An arginine sat at the end of a helix rich in alanine and leucine, a long, charged landmark on a mostly greasy site. It belonged to the target, a transcriptional regulator of the ArsR family, against which variants of a 94-residue minibinder were ranked. Every structure and every effect on binding described here was computed, and none was measured.

Target sequence: MALMFDLTRFPVSQFEASAAQAAKLLRALSNERRLMILCQLAEGERSVGQIQPLVGLSQSALSQHLAVLRDEGVVAARREATTVWYRIADPAALKVVATLAEIFCPPAESASHDPANDHSADT

Starting binder: PSLEDVFKELLKKLKEAVKKGNAKEGFKKMVEEFKKEVDKGMPEGPDYVAMFLLAFATIFWEAVEKLDDEEGNKDAAKIALFLSKMFNAYEKNL

Here is the predicted structure of the unmutated complex.
Amino acid sequence: MALMFDLTRFPVSQFEASAAQAAKLLRALSNERRLMILCQLAEGERSVGQIQPLVGLSQSALSQHLAVLRDEGVVAARREATTVWYRIADPAALKVVATLAEIFCPPAESASHDPANDHSADT
Amino acid sequence: PSLEDVFKELLKKLKEAVKKGNAKEGFKKMVEEFKKEVDKGMPEGPDYVAMFLLAFATIFWEAVEKLDDEEGNKDAAKIALFLSKMFNAYEKNL
Repeated sequence: MALMFDLTRFPVSQFEASAAQAAKLLRALSNERRLMILCQLAEGERSVGQIQPLVGLSQSALSQHLAVLRDEGVVAARREATTVWYRIADPAALKVVATLAEIFCPPAESASHDPANDHSADT
Repeated sequence: PSLEDVFKELLKKLKEAVKKGNAKEGFKKMVEEFKKEVDKGMPEGPDYVAMFLLAFATIFWEAVEKLDDEEGNKDAAKIALFLSKMFNAYEKNL
């Protein structure tokens, strides 16, 4: 329900339950649409209107995916005036998603290794 | 071979490093090798399972990397067992 496991602490008495909870998180986040939603939330909260164009979903499909993530405690909603904001609520999930954002949603060329992909063939 | 198969093979190598008392170094190698394979092995588009596995391993390595070798070996061994059980649970529910 709340935190699935503590990534920096590893109590032996909860080891198998924590592994099973992590496997469920892996399965929930191995969905293309949900992973993209979480990548958009990795840097901070966003409204549904901000998320929708970035992930290419209908409003009803986005709402369904957000509901799944909310039911599992991965995201939380808060209302401010007429706007509903979503954020990643689970600290362990936040750390996982922030790492995924670096890999999947690259902000910069951190690898600095460019394979020879020369596409300027017509100029 | 699939990136999931690669991860399983790397986990086996990590477990052998744990038996030899070199869990921290073995974990470092697993993360580095898996990252290289993820970089190579996604020509058909994103493999979200593999990316999640890499993120998990990377996070745990960042925690272990900061520890001295004695504590790092202890934690890497616990993480190796955790990752093995997590992956087994994932596979059982395919």

The binder's third helix lay against target residues including Leu26, Val96 and Phe104, while its fourth followed the target from Phe15 to that arginine, Arg27. Every swap was made in the binder, on the best design so far, called the parent sequence.

## Variant 1: Ala55 and Phe82

With Ala55 to Ile and Phe82 to Leu in place, predicted engagement of the target was worse than for the parent sequence. Ala55 had rested against target Thr99 and Leu100, and Phe82 among target Phe10, Phe15, Ser18, Ala19 and Ala22. No reliable complex emerged, so crowding at one position and lost aromatic packing at the other both remained possible causes.

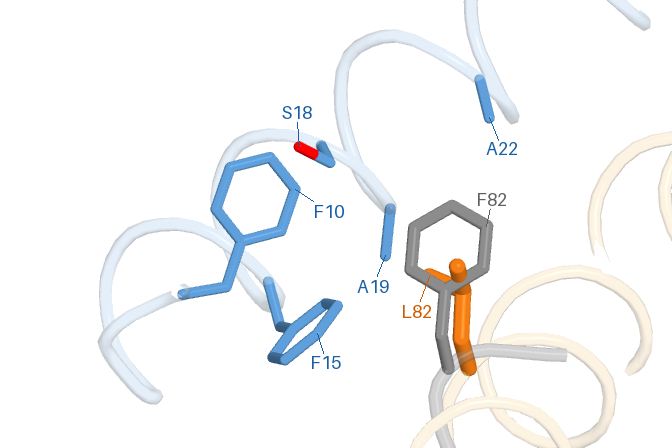
Phe82 to Leu, with the old side chain gray, the new one orange, and target Phe10, Phe15, Ser18, Ala19 and Ala22 blue. Throughout, dashed lines are the polar contacts of just the one model drawn; a bond that most other predictions lack is treated as absent in the text.

## Variant 2: Thr58 and Met86

With Thr58 to Ser and Met86 to Asp, computed binding came out weaker, and the binder's placement was uncertain. Thr58 had touched target Thr99, while Met86 had covered target Ala22 and Ala23. Burying a charge against alanines is probably costly, though neither swap was tested alone.

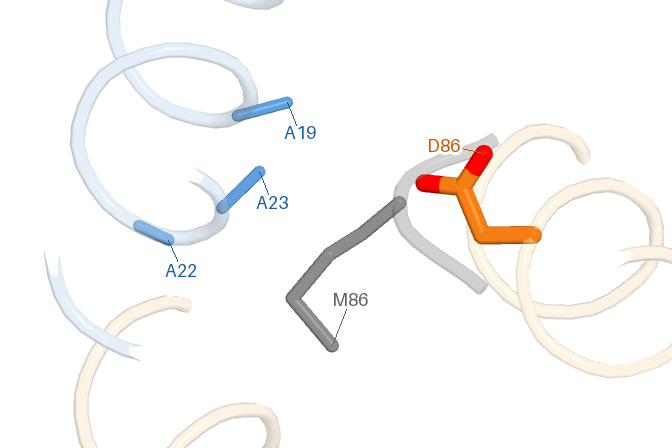
Met86 to Asp beside target Ala19, Ala22 and Ala23.

## Variant 3: Leu53 and Tyr90

Leu53 to Ser with Tyr90 to Glu gave a binder expected to be looser. Leu53 had only grazed target Leu26, whereas Tyr90 had leaned on it and hydrogen-bonded to the target's Arg27 through a backbone atom. The variant found no convincing fit, perhaps because both swaps removed nonpolar surface.

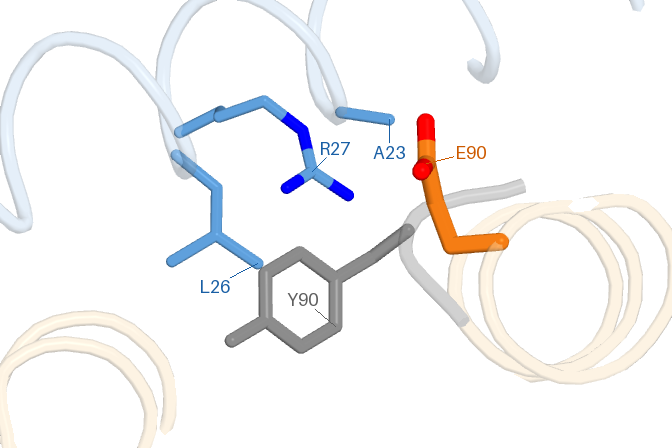
Tyr90 to Glu, overlaid on the parent's pose, near target Ala23, Leu26 and Arg27.

## Variant 4: Met51 and Tyr90

With Met51 to Asn and Tyr90 to Ile, the target was predicted to be engaged less well. Met51 had nestled against target Leu100, Ile103 and Phe104, an oily patch ill suited to a short amide. Losing the tyrosine ring could also have hurt, and the modelled complex was too doubtful to say.

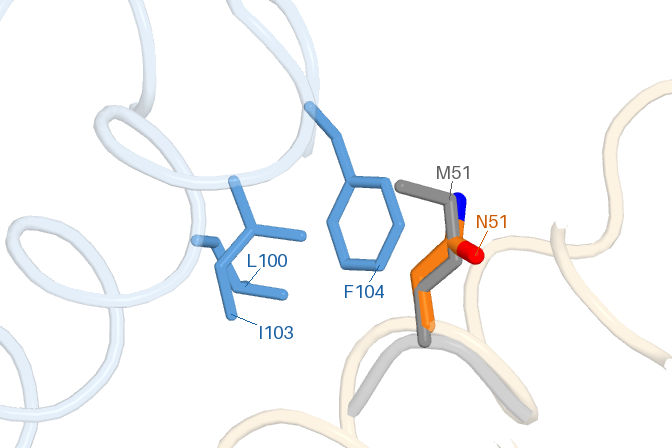
Met51 to Asn beside target Leu100, Ile103 and Phe104.

## Variant 5: Phe56

With Phe56 to Met, predicted binding came out far stronger. In the third helix, the ring had touched target Phe5, Ala22 and Val96. Methionine kept only Phe5, but binder Ile59 and Phe60 now reached that residue too, and binder Ile79 met target Leu7. A slimmer, flexible side chain may have let its neighbours settle closer. This became the parent sequence.

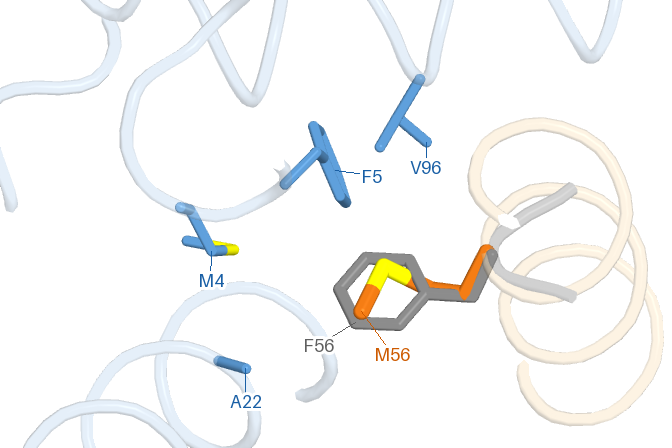
Phe56 to Met among target Met4, Phe5, Ala22 and Val96.

## Variant 6: Asp39

Asp39 to Leu was expected to make the binder far looser than the new parent sequence. This second-helix aspartate had made no consistent contact with the target, so the contacts did not explain why the variant lacked a dependable pose.

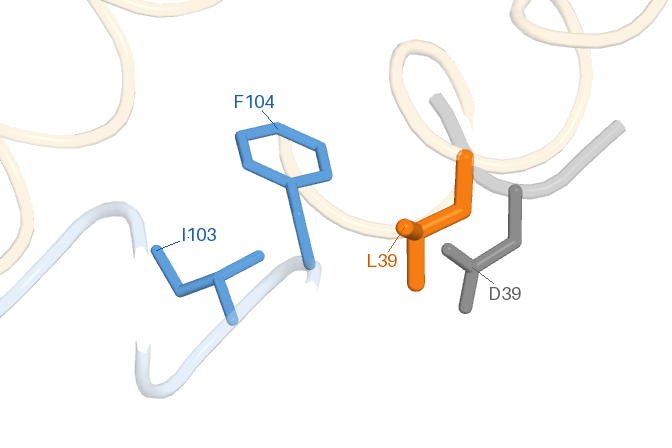
Asp39 to Leu, shown with target Ile103 and Phe104.

## Variant 7: Lys85 and Met86

With Lys85 to Phe and Met86 to Tyr in place, modelled engagement was far worse, with no trustworthy docking. Lys85 had lain along target Phe15 and formed a salt bridge with target Glu16. Met86 had covered target Ala19, Ala22 and Ala23, where a rigid ring may not have fitted, but either swap could have been responsible.

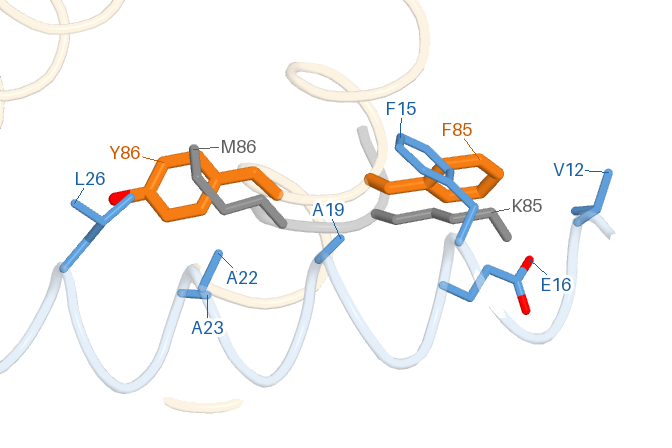
Lys85 to Phe and Met86 to Tyr near target Phe15, Glu16, Ala19, Ala22 and Ala23.

## Variant 8: Ala63

With Ala63 to Gln, computed binding came out far weaker. The third-helix alanine had brushed target Met1, and glutamine brushed target Phe5 instead, while binder Leu81 lost target Val12. The larger polar group may have disturbed nearby packing, though such small changes hardly explained the drop.

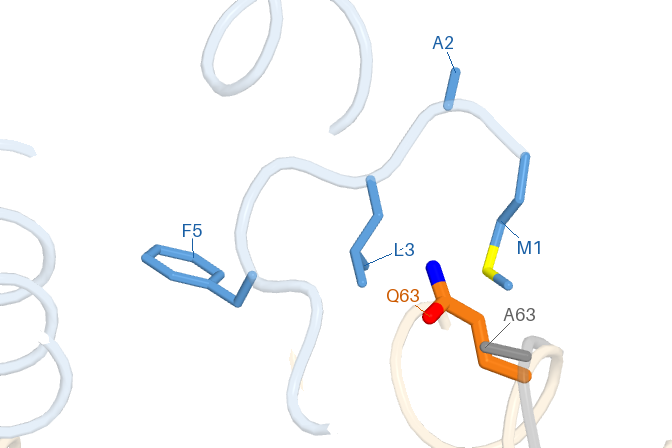
Ala63 to Gln near target Met1, Ala2, Leu3 and Phe5.

## Variant 9: Tyr48 and Ala63

Tyr48 to Phe with Ala63 to Ile gave a binder predicted to be much looser. Tyr48 had pressed against target Ser30, Glu32 and Leu35, a partly polar spot that plausibly suited its hydroxyl. The complex was unresolved, and added bulk at binder position 63 offered another explanation.

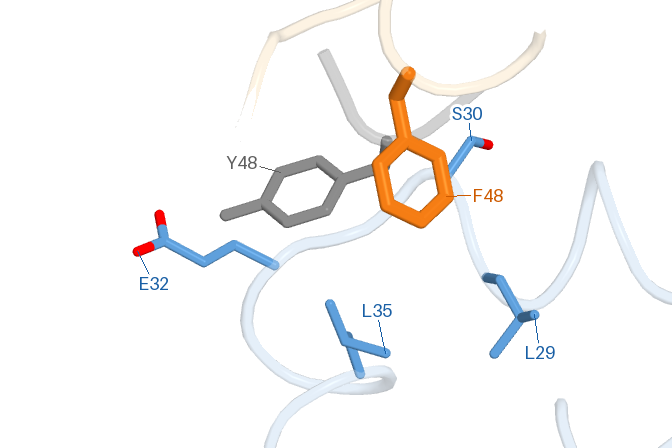
Tyr48 to Phe beside target Leu29, Ser30, Glu32 and Leu35.

## Variant 10: Lys85

With Lys85 to Trp, the target was predicted to be engaged about as well as by the parent sequence. Tryptophan still lay against target Phe15 and Glu16, but the salt bridge went, as did binder Leu81's contact with target Val12. The broad ring may have made up the difference. The swap was not kept.

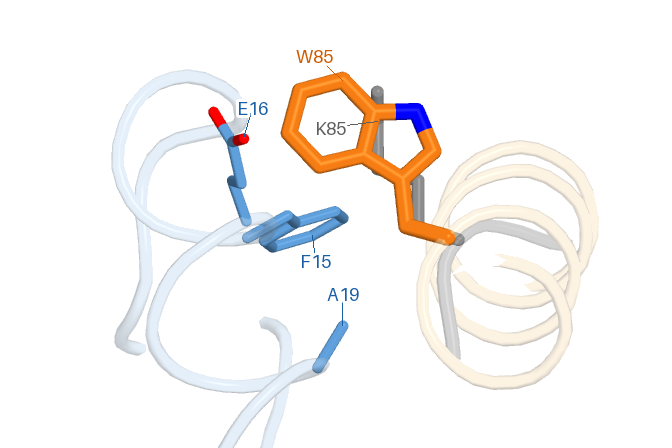
Lys85 to Trp beside target Phe15, Glu16 and Ala19.

## Variant 11: Lys85 again

With Lys85 to Gln, modelled binding came out weaker. Glutamine only skimmed target Phe15, Glu16 and Ala19, and binder Leu81 and Phe82 lost target Val12 and Leu7, respectively. Unlike tryptophan, it apparently offered too little packing to offset the missing salt bridge.

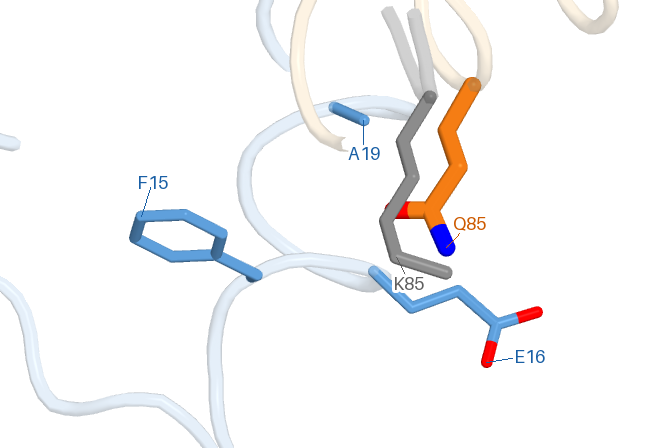
Lys85 to Gln beside target Phe15, Glu16 and Ala19.

## Variant 12: Tyr48 and Val49

Tyr48 to Phe with Val49 to Leu was expected to loosen binding greatly. One swap removed the hydroxyl near target Glu32, and the other enlarged a side chain already touching target Leu26. No credible arrangement emerged, and the hydroxyl's role was again entangled with a second change.

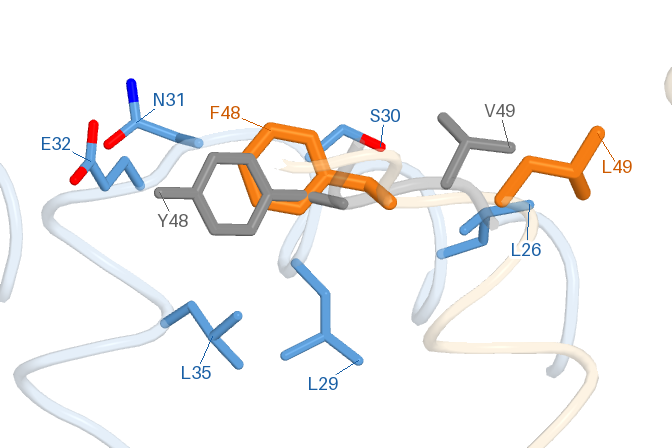
Tyr48 to Phe and Val49 to Leu near target Leu26, Ser30, Glu32 and Leu35.

## Variant 13: Tyr48

With Tyr48 to Arg in place, computed engagement was far worse. Arginine might have paired with target Glu32, yet the binder could not be placed with confidence. The tyrosine's fit against target Ser30 and Leu35 probably mattered more than a complementary charge.

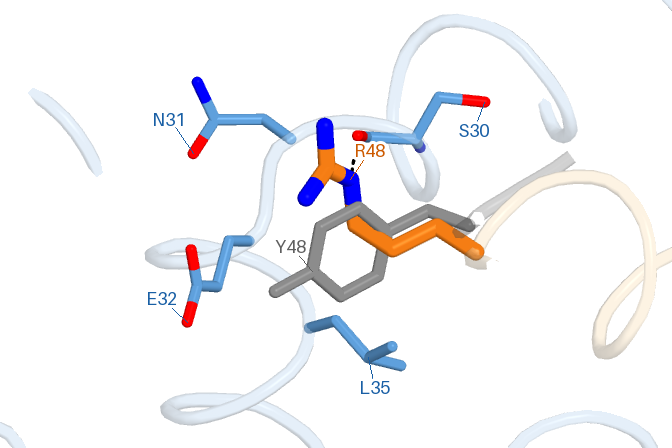
Tyr48 to Arg beside target Ser30, Asn31, Glu32 and Leu35.

## Variant 14: Phe60

With Phe60 to Arg, predicted binding came out far weaker, with no settled pose. The third-helix ring had packed against target Phe5 and Leu7, nonpolar partners unlikely to compensate a charge for leaving water.

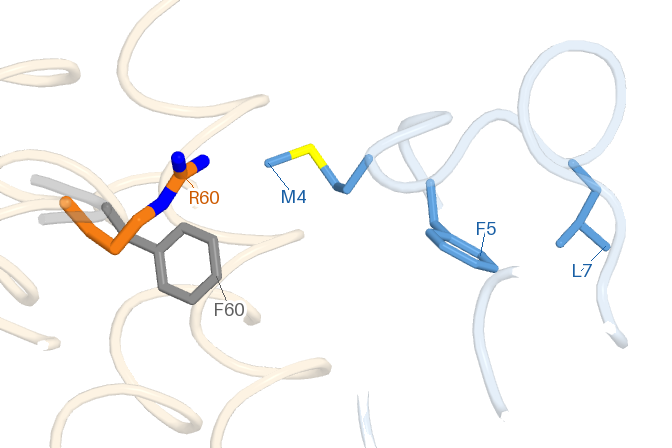
Phe60 to Arg beside target Met4, Phe5 and Leu7.

## Variant 15: Asp75

Asp75 to Leu gave a binder expected to be tighter. The fourth-helix aspartate had scarcely reached target Thr8, whereas leucine rested against it. Threonine carries a methyl group, so this plausibly extended the hydrophobic interface. The swap joined Met56 in the parent sequence.

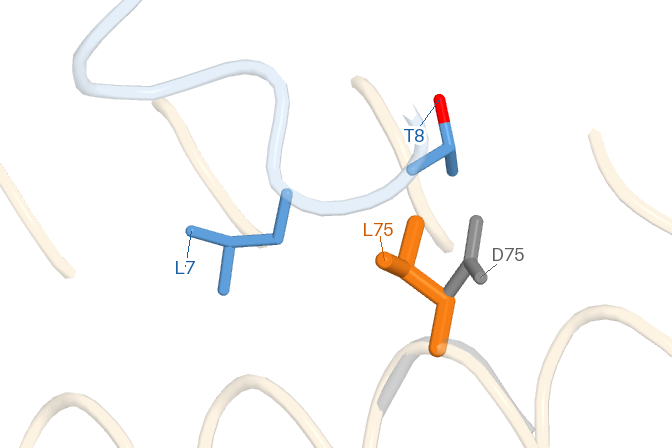
Asp75 to Leu beside target Leu7 and Thr8.

## Variant 16: Phe52 and Leu94

With Phe52 to Val and Leu94 to Gln, the target was predicted to be engaged better. Phe52 had touched target Leu25, Leu26, Leu29 and Val96, and valine kept only Leu26 and Leu29. At the binder's tip, Gln94 grazed target Arg27, where leucine had made no lasting contact.

Binder Val49, Leu53 and Met56 gained target Ser30, Leu26 and Leu25, respectively, while binder Met51 and Lys78 lost target Leu100 and Val12. Trimming the ring may have reseated the third helix, but neither swap could be credited alone. Both were carried forward.

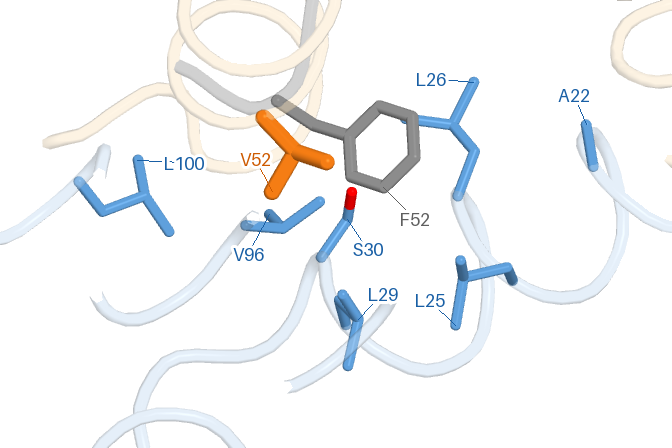
Phe52 to Val among target Leu25, Leu26, Leu29 and Val96.

## Variant 17: Met51 and Leu81

With Met51 to Trp and Leu81 to Tyr, computed binding came out far weaker. Met51 had contacted target Phe104, and Leu81 target Val12 and Phe15. Either bulky ring might have overfilled its space, though there was no reliable structure to check.

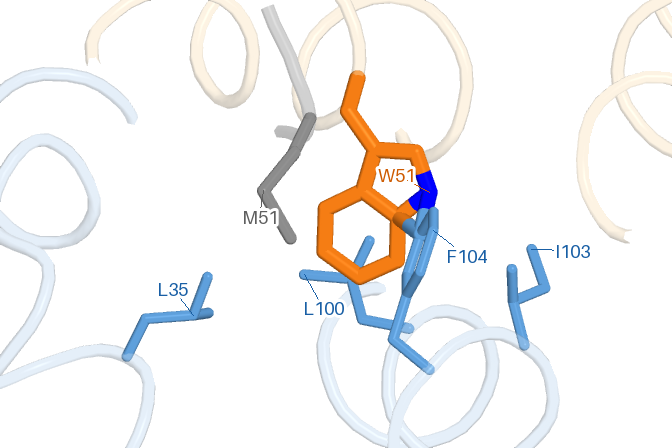
Met51 to Trp near target Leu35, Leu100, Ile103 and Phe104.

## Variant 18: Asn93

Asn93 to Asp left expected binding on par with the parent sequence. At the end of the fourth helix, a backbone hydrogen bond with target Arg27 gave way to packing and a salt bridge with the same residue. Water may have screened the new charge pair, making it an even trade. Asn93 stayed.

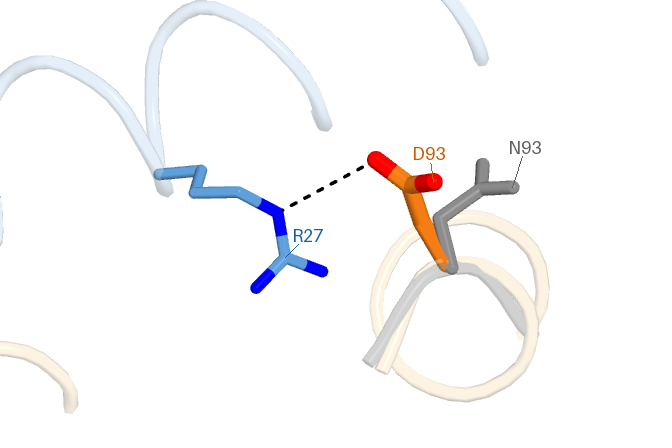
Asn93 to Asp beside target Arg27.

## What the target wanted

The best design was variant 16, which combined Phe52 to Val, Phe56 to Met, Asp75 to Leu and Leu94 to Gln. It was predicted to bind far better than the start, with a confidently modelled interface.

Final binder: PSLEDVFKELLKKLKEAVKKGNAKEGFKKMVEEFKKEVDKGMPEGPDYVAMVLLAMATIFWEAVEKLDDEEGNKLAAKIALFLSKMFNAYEKNQ

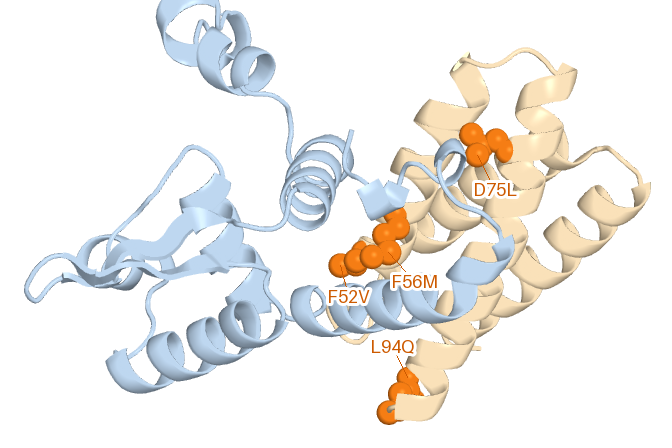
The final complex, with the target pale blue, the binder pale orange and side chains that differ from the start as orange spheres.

The predictions favored a hydrophobic third helix without excess bulk. Binder Met56 suited the patch around target Phe5, Leu25 and Leu26 far better than phenylalanine, and Val52 was preferred when paired with Gln94. Rings still belonged at either side, with binder Phe60 against target Phe5 and Leu7, and binder Tyr48 hydrogen-bonded to target Glu32.

On the fourth helix, they favored leucine at 75 against target Thr8, and either lysine or tryptophan at 85 beside target Phe15 and Glu16. The best design also retained aromatic Phe82 by target Phe15, flexible Met86 over the target's alanines, and Tyr90 at target Arg27, although these were only tested in double swaps.

The predictions argued against arginine at binder positions 48 or 60, glutamine at 63 or 85, and leucine at 39. Pairs of swaps that enlarged two interface side chains, or made greasy contacts polar, also fared poorly. A new salt bridge to target Arg27 brought no predicted gain, suggesting that well-fitted nonpolar packing counted for more than added charge.